Q: The target is an acyl-CoA synthetase from Vibrio, possibly just one domain of it: MNKLSTIFLTSVLSIVSTQALAHPLERLIEKNTTLYTESTESKESAYEEAMSMLTELKASSSIELKQQLDVYAINLVHKSISLDEGTYITAQEYMNEEGELLYKGVLNVAYQYLQLESNR

The starting binder is a nanobody: QVQLVESGGGLVQPGGSLRLSCVDSRSNSSKYAQNWYRQAPGKERELVAALLFPTYAKYADSVKGRFTISRDNAKNTVYLQMRDLKPEDTAVYYCNLYSVIRREDGPWGQGTQVTVSS

The predicted pose of the binder on its target:
Amino acid sequence: MNKLSTIFLTSVLSIVSTQALAHPLERLIEKNTTLYTESTESKESAYEEAMSMLTELKASSSIELKQQLDVYAINLVHKSISLDEGTYITAQEYMNEEGELLYKGVLNVAYQYLQLESNR
Amino acid sequence: QVQLVESGGGLVQPGGSLRLSCVDSRSNSSKYAQNWYRQAPGKERELVAALLFPTYAKYADSVKGRFTISRDNAKNTVYLQMRDLKPEDTAVYYCNLYSVIRREDGPWGQGTQVTVSS
Repeated sequence: MNKLSTIFLTSVLSIVSTQALAHPLERLIEKNTTLYTESTESKESAYEEAMSMLTELKASSSIELKQQLDVYAINLVHKSISLDEGTYITAQEYMNEEGELLYKGVLNVAYQYLQLESNR
Repeated sequence: QVQLVESGGGLVQPGGSLRLSCVDSRSNSSKYAQNWYRQAPGKERELVAALLFPTYAKYADSVKGRFTISRDNAKNTVYLQMRDLKPEDTAVYYCNLYSVIRREDGPWGQGTQVTVSS
């Protein structure tokens, strides 16, 4: 929503605002992170648990997403975290030390937030 | 805070049936897994049934084929239908929300007593 205004604001407002308070500039930051389910005994269960996890994320507020996705952001614009398109689920197969074949659901989560930037 | 109210417990003979209800007073609880637990005297609380969104249900081995978990979205109510009850099913039953992401339960309520007389 504000991607193009960042460029214009940097070049124009720096000249004009010598007598006014500095206006913060916002930058769009896009990130990916990975979430894992607990281990399950079947691939179907791994996908079902990952779908439940994705459903919980999609219904979460920006404040909840910050904690859930472990977002580390410099100068985060309050409540600006949101999920992007492109989130997808896979299942990881592995064998434990007892020789059991187990599965984990793997969420590749795409998200974005806004970062405040002033006079820098 | 989420407040869940369990009901439907009581005294029943072996082989009988009960249907427990869990009413959710908050509109946003449907995003979480919705679970039933039980705790018998002197024992640890154990998971009985889990309803993962959208409709995936899981059960403890001891209740498979006898218990059914379901949700009525219009009433914001989760049910535990218990059939073929046995004395070992005697316990206080709790419903709770479960965050799959955080792997955490919400606060516990008072529960509802189920007693199966021998």

Where does it sit?

A: Mainly against a helical stretch of the target from Glu44 to Gln68, where acidic residues surround Met51, Met53 and Leu57. It also reaches strand residue Tyr36 and loop residue Glu38. All structures and binding outcomes here are computed, not measured. Numbering is sequential along each chain and follows no antibody scheme. Mutations are always in the binder, and each step is compared with the template, the best design so far.

Q: What does I101E/R102P do in CDR3?

A: It brings a large predicted loss, with no reliable pose. In the template, Ile101 nestles among the target's Met53, Glu56, Leu57 and Gln68, and Arg102 hydrogen-bonds to Gln67. Glutamate would put a negative charge in a partly greasy pocket beside Glu56, while proline removes a donor and constrains the loop. Either could be responsible.

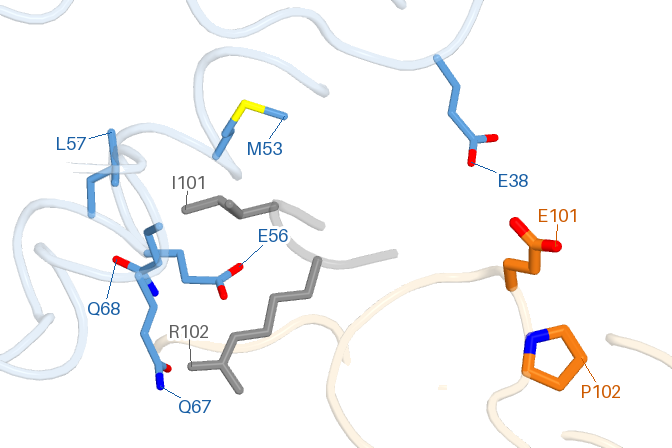
I101E/R102P laid onto the template's pose near target Met53, Glu56, Leu57 and Gln67, with old side chains gray, new ones orange and target residues blue. In every panel, a dashed line is a polar contact in that particular model; only those that persist from model to model count as bonds in the text.

Q: And Y56G/R103K, in CDR2 and CDR3?

A: The pair is predicted to be tolerated, with no real gain, so the template stays. Lys103 reproduces arginine's salt bridge to target Glu38 and hydrogen bond to the Tyr36 backbone. Gly56 gives up tyrosine's contacts with target Ser45 and Glu48, but its neighbors may compensate: binder Pro54 meets Met51, binder Thr55 meets Glu48, and Lys58 switches its salt bridge from Glu49 to Glu48.

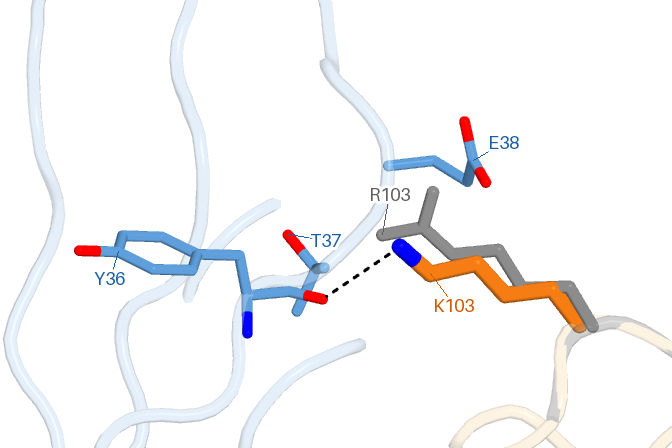
R103K beside target Tyr36, Thr37 and Glu38.

Q: How about Y56F/S99T?

A: The calculation strongly disfavors it, and the placement becomes uncertain. Phe56 lacks the hydroxyl that bonds to target Ser45. Ser99, in CDR3, hydrogen-bonds to target Glu56, and threonine keeps a hydroxyl but adds a methyl. Since the previous step absorbed the removal of the whole tyrosine side chain, crowding at position 99 seems the likelier cause.

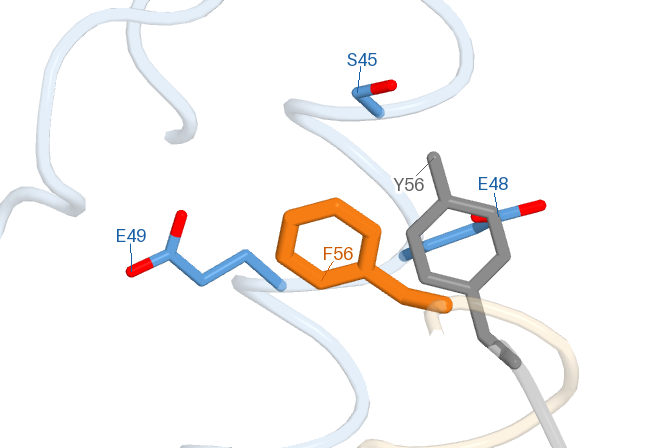
Y56F near target Ser45, Glu48 and Glu49.

Q: What follows from Y32F/R103V?

A: A poorer predicted binder, without a dependable pose. Tyr32 in CDR1 lies against target Glu56, and phenylalanine keeps the ring but not the hydroxyl. Valine at 103, unlike lysine, can neither pair with Glu38 nor offer a side-chain hydrogen bond to Tyr36. That is a plausible explanation, though Phe32 may contribute.

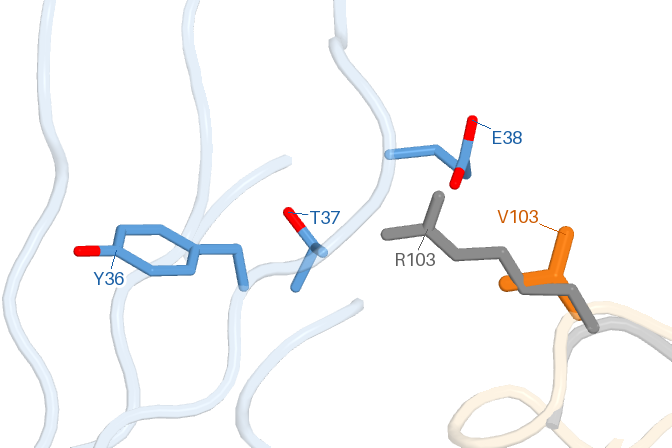
R103V beside target Tyr36, Thr37 and Glu38.

Q: Next is K31S/S99Q.

A: It is computed to be very unfavorable, and no clear pose emerges. Lys31 in CDR1 touches target Ala59 and forms a salt bridge with Glu64, which a short, neutral serine cannot do. Glutamine can hydrogen-bond, but may be too long to replace Ser99 against Glu56.

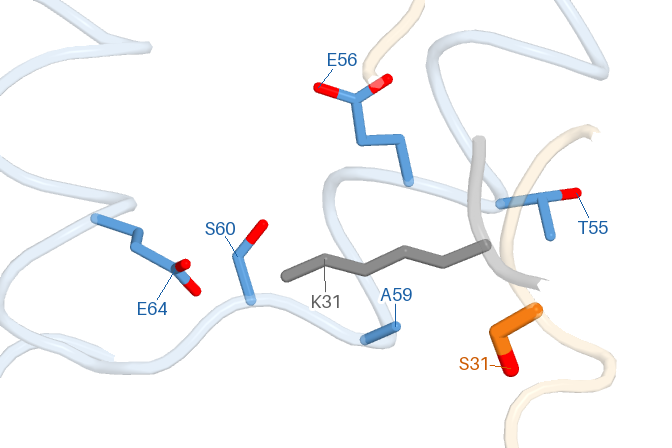
K31S near target Ala59, Ser60 and Glu64.

Q: What about F53T/Y56F, both in CDR2?

A: This is a predicted gain and becomes the template. Phe53 rested against target Thr55, whereas Thr53 hydrogen-bonds to Glu48 and touches Met51. Phe56 loses the Ser45 bond but lies along Glu44 and Glu48, and the backbone of binder Leu52 gains a hydrogen bond to target Ser52. A smaller residue at 53 may let the loop settle closer. Neither mutation can take sole credit, but Phe56 is acceptable here, adding to the suspicion about S99T.

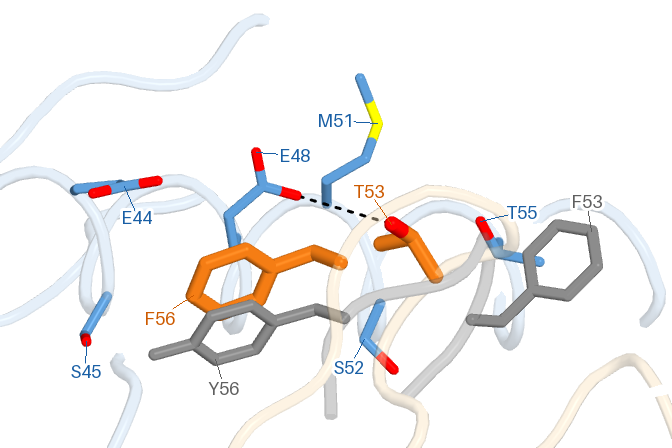
F53T/Y56F among target Glu44, Ser45, Glu48, Met51, Ser52 and Thr55.

Q: How does A33W/S99T fare on this template?

A: It is predicted to be severely damaging, leaving the binder's position unresolved. Ala33 in CDR1 only grazes target Ser52, and there may be no room for tryptophan. Thr99 again alters the serine that bonds to Glu56, so both are suspects.

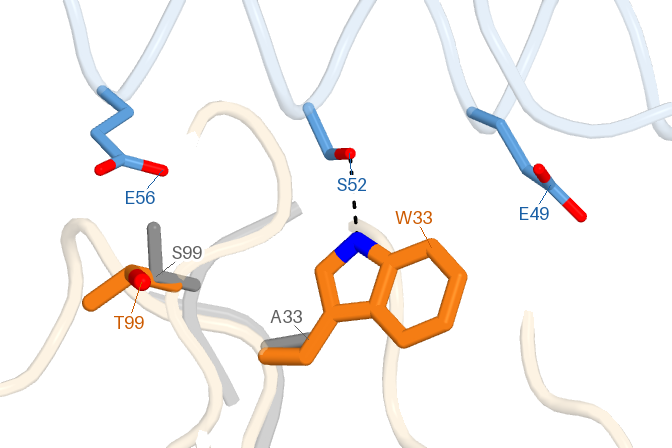
A33W/S99T near target Glu49, Ser52 and Glu56.

Q: And K31R/I101M?

A: The calculation is essentially neutral on it, and the template is unchanged. Arg31 keeps the Glu64 salt bridge and Ala59 contact, and trades a contact with Glu56 for a hydrogen bond to target Ser60. Met101 occupies isoleucine's pocket, extends to target Leu35 and makes a backbone hydrogen bond to Glu56. Preserving the charge at 31 and the aliphatic character at 101 seems sufficient, and the added contacts bring no net predicted benefit.

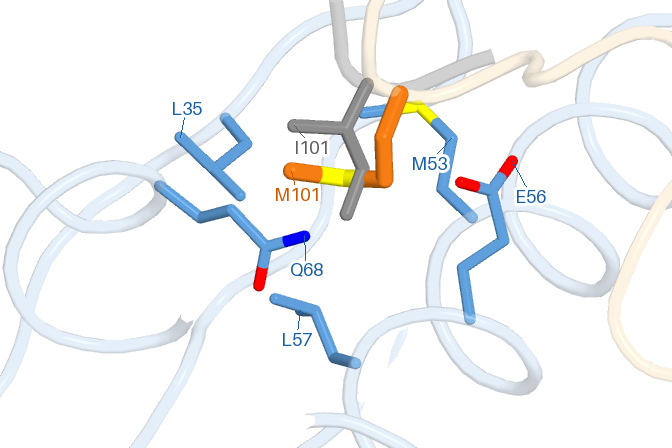
I101M among target Leu35, Met53, Glu56, Leu57 and Gln68.

Q: What happens with N28H/I101R?

A: The result is a much poorer predicted binder, with no trustworthy pose. Asn28 in CDR1 merely skims target Ala59, while Ile101 sits against Met53 and Leu57. Arginine might seem suited to an acidic target, but burying its charge among those side chains is probably costly. A role for His28 cannot be excluded.

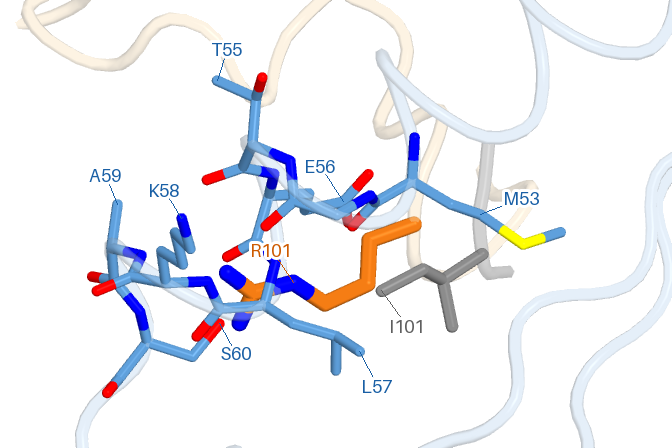
I101R laid onto the template's pose near target Met53, Glu56 and Leu57.

Q: Then F56R/S99Y?

A: A large predicted loss, with the docking left undefined. Arginine replaces the ring lying along target Glu44 and Glu48, where its charge looks reasonable. Tyrosine is far bulkier than Ser99 and probably cannot reproduce its bond to Glu56. Any merit in Arg56 would be hidden by that.

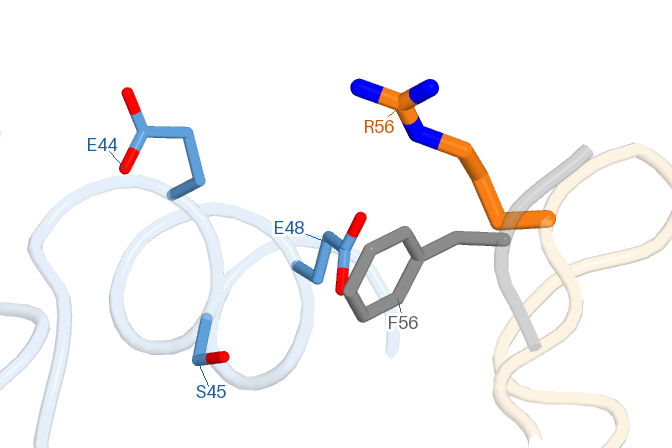
F56R near target Glu44, Ser45 and Glu48.

Q: What does N28F/V100H give?

A: It is strongly disfavored by the calculation, and the nanobody adopts a different pose. Val100 in CDR3 had its side chain against target Met53 and its backbone hydrogen-bonded to Glu56. His100 instead touches the target's Leu28, away from the original site, and the binder's Phe28 finds no lasting partner. A larger, polar ring may fit poorly over Met53, although the mutations are not separated.

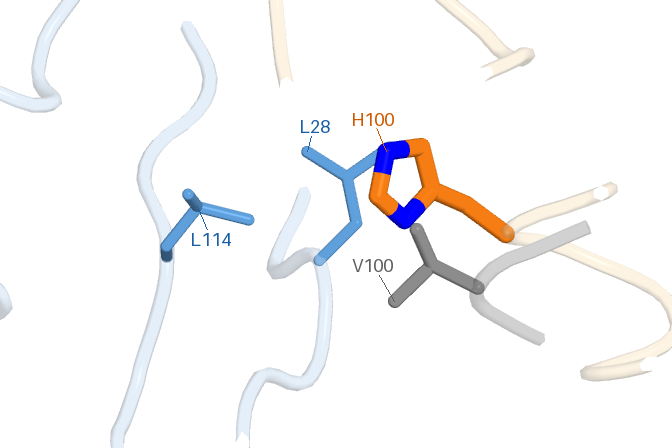
V100H near target Leu28 and Leu114, with the old binder laid onto the new pose.

Q: And K31F/S99R?

A: That pair is computed to be highly unfavorable and yields no settled pose. Phe31 cannot make lysine's salt bridge to target Glu64. Arg99 complements Glu56 in charge, but is probably too long for the space serine occupies.

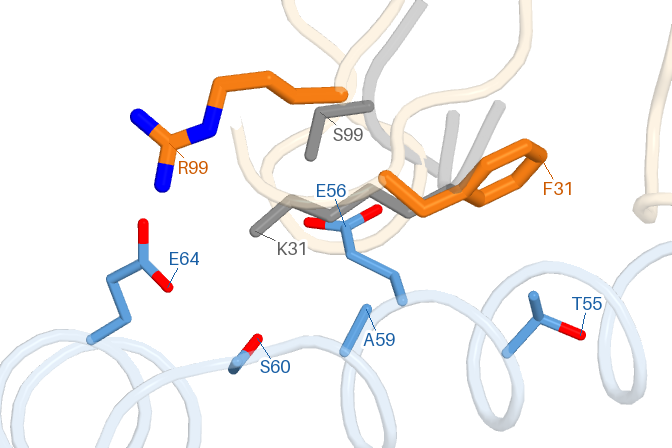
K31F/S99R near target Glu56, Ala59 and Glu64.

Q: How does A33V/V100P turn out?

A: It is favored by the calculation and is carried forward as the template. Val33, like alanine, only brushes target Ser52. Pro100 keeps the Met53 contact and also presses against Ser52, though valine's backbone hydrogen bond to Glu56 is gone. Elsewhere, binder Leu52 loses its backbone bond to Ser52, and Lys58 moves its salt bridge from Glu49 to Glu48. Proline may hold CDR3 in a fitting shape, but Val33 could share the credit.

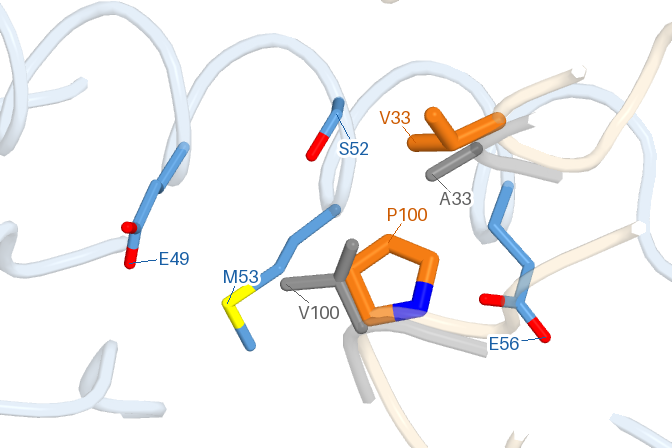
A33V/V100P near target Glu49, Ser52, Met53 and Glu56.

Q: What about S99A/R102V?

A: It is predicted to be very damaging. Ala99 cannot hydrogen-bond to target Glu56 and hardly reaches it, and binder Phe56 loses contact with Glu48. Arg102 has no persistent target partner in this template, and neither does valine. That points to the missing hydroxyl at 99 and suggests that being small is not enough there.

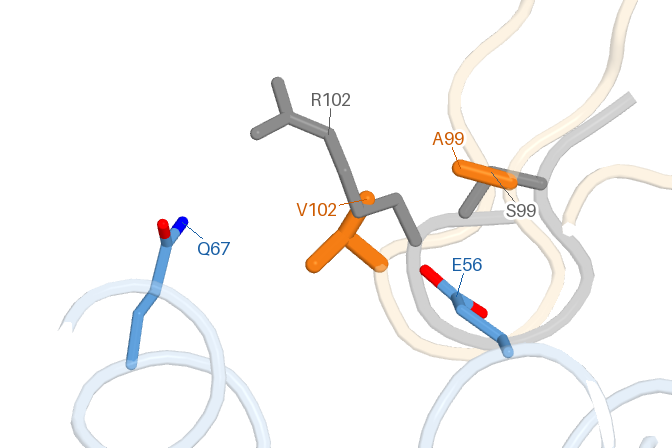
S99A/R102V near target Glu56 and Gln67.

Q: And S99T/P100T?

A: The predicted loss is large, and the pose is indeterminate. Thr100 replaces the rigid ring that sits against target Ser52 and Met53 with a more polar residue. Thr99 has now accompanied a steep predicted drop with three different partners, suggesting that even an extra methyl disturbs the approach to Glu56.

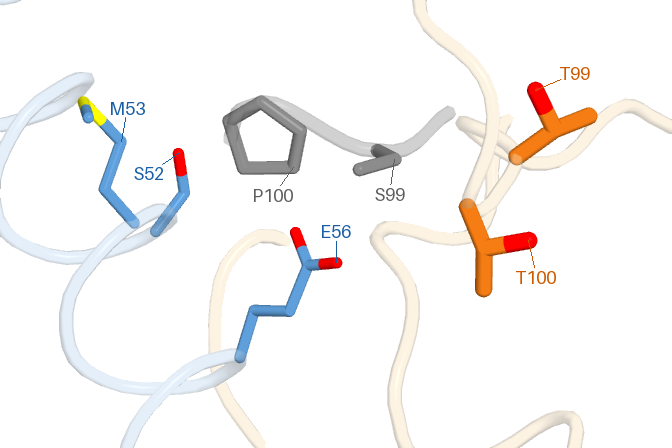
S99T/P100T laid onto the template's pose near target Ser52, Met53 and Glu56.

Q: What comes of L52V/F56L in CDR2?

A: It is predicted to be advantageous and becomes the template. Val52 lightly touches target Glu48 and Ser52, as leucine did, and Leu56 lies against Glu48, as phenylalanine did. Both side chains are smaller, but the unchanged contacts do not explain the gain.

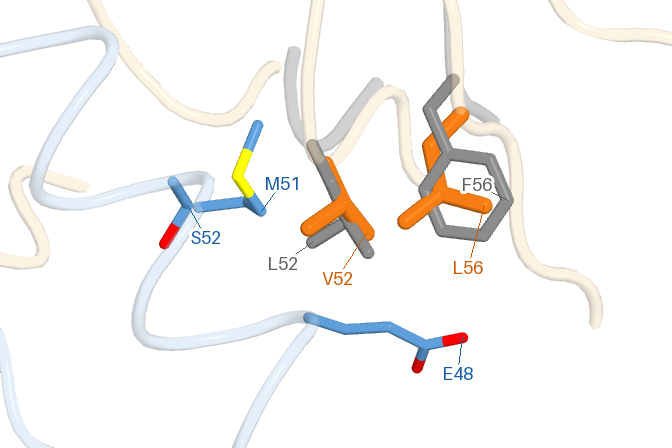
L52V/F56L near target Glu48, Met51 and Ser52.

Q: And N28G/I101Y?

A: The calculation disfavors it heavily and finds no convincing pose. Gly28 removes a side chain that scarcely meets target Ala59, and may loosen CDR1. Tyr101 brings a broad, rigid ring to the pocket by Met53 and Leu57, which has accommodated only isoleucine and methionine, so a poor fit there seems likely.

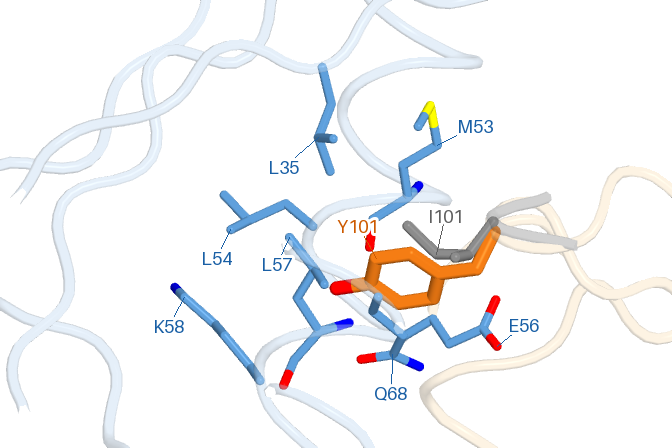
I101Y laid onto the template's pose near target Leu35, Met53, Leu57 and Gln68.

Q: Which design comes out best overall?

A: The template carrying A33V/L52V/F53T/Y56L/V100P relative to the start. It is a far better predicted binder than the starting nanobody, and its modelled interface is confident.

Its sequence is: QVQLVESGGGLVQPGGSLRLSCVDSRSNSSKYVQNWYRQAPGKERELVAALVTPTLAKYADSVKGRFTISRDNAKNTVYLQMRDLKPEDTAVYYCNLYSPIRREDGPWGQGTQVTVSS

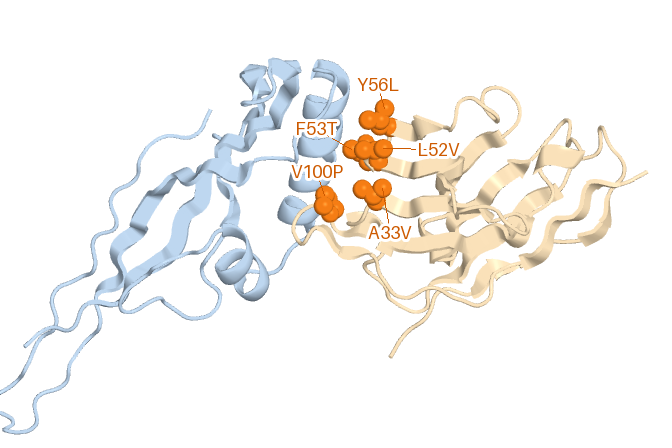
The whole final complex, with the target pale blue, the binder pale orange and side chains that differ from the start shown as orange spheres.

Q: So what does this target want from a binder?

A: The predictions favor a CDR3 with serine at 99 hydrogen-bonding to target Glu56, a compact nonpolar residue at 100 over Met53, preferably proline, and isoleucine or methionine at 101 in the pocket by Met53 and Leu57. Around that core they favor positive charges facing the target's glutamates: lysine or arginine at 31 for Glu64 and at 103 for Glu38, with Lys58 pairing with Glu48. Tyr32 remains against Glu56. In CDR2 they favor modest side chains, with Thr53 against Met51, Leu56 against Glu48, and valine at 52, along with Val33 in CDR1.

They argue against replacing Ser99, putting charged or aromatic residues at 101, placing polar residues at 100 or tryptophan at 33, and removing the positive charge at 31 or 103. Because all mutations came in pairs, these preferences for single positions remain inferences.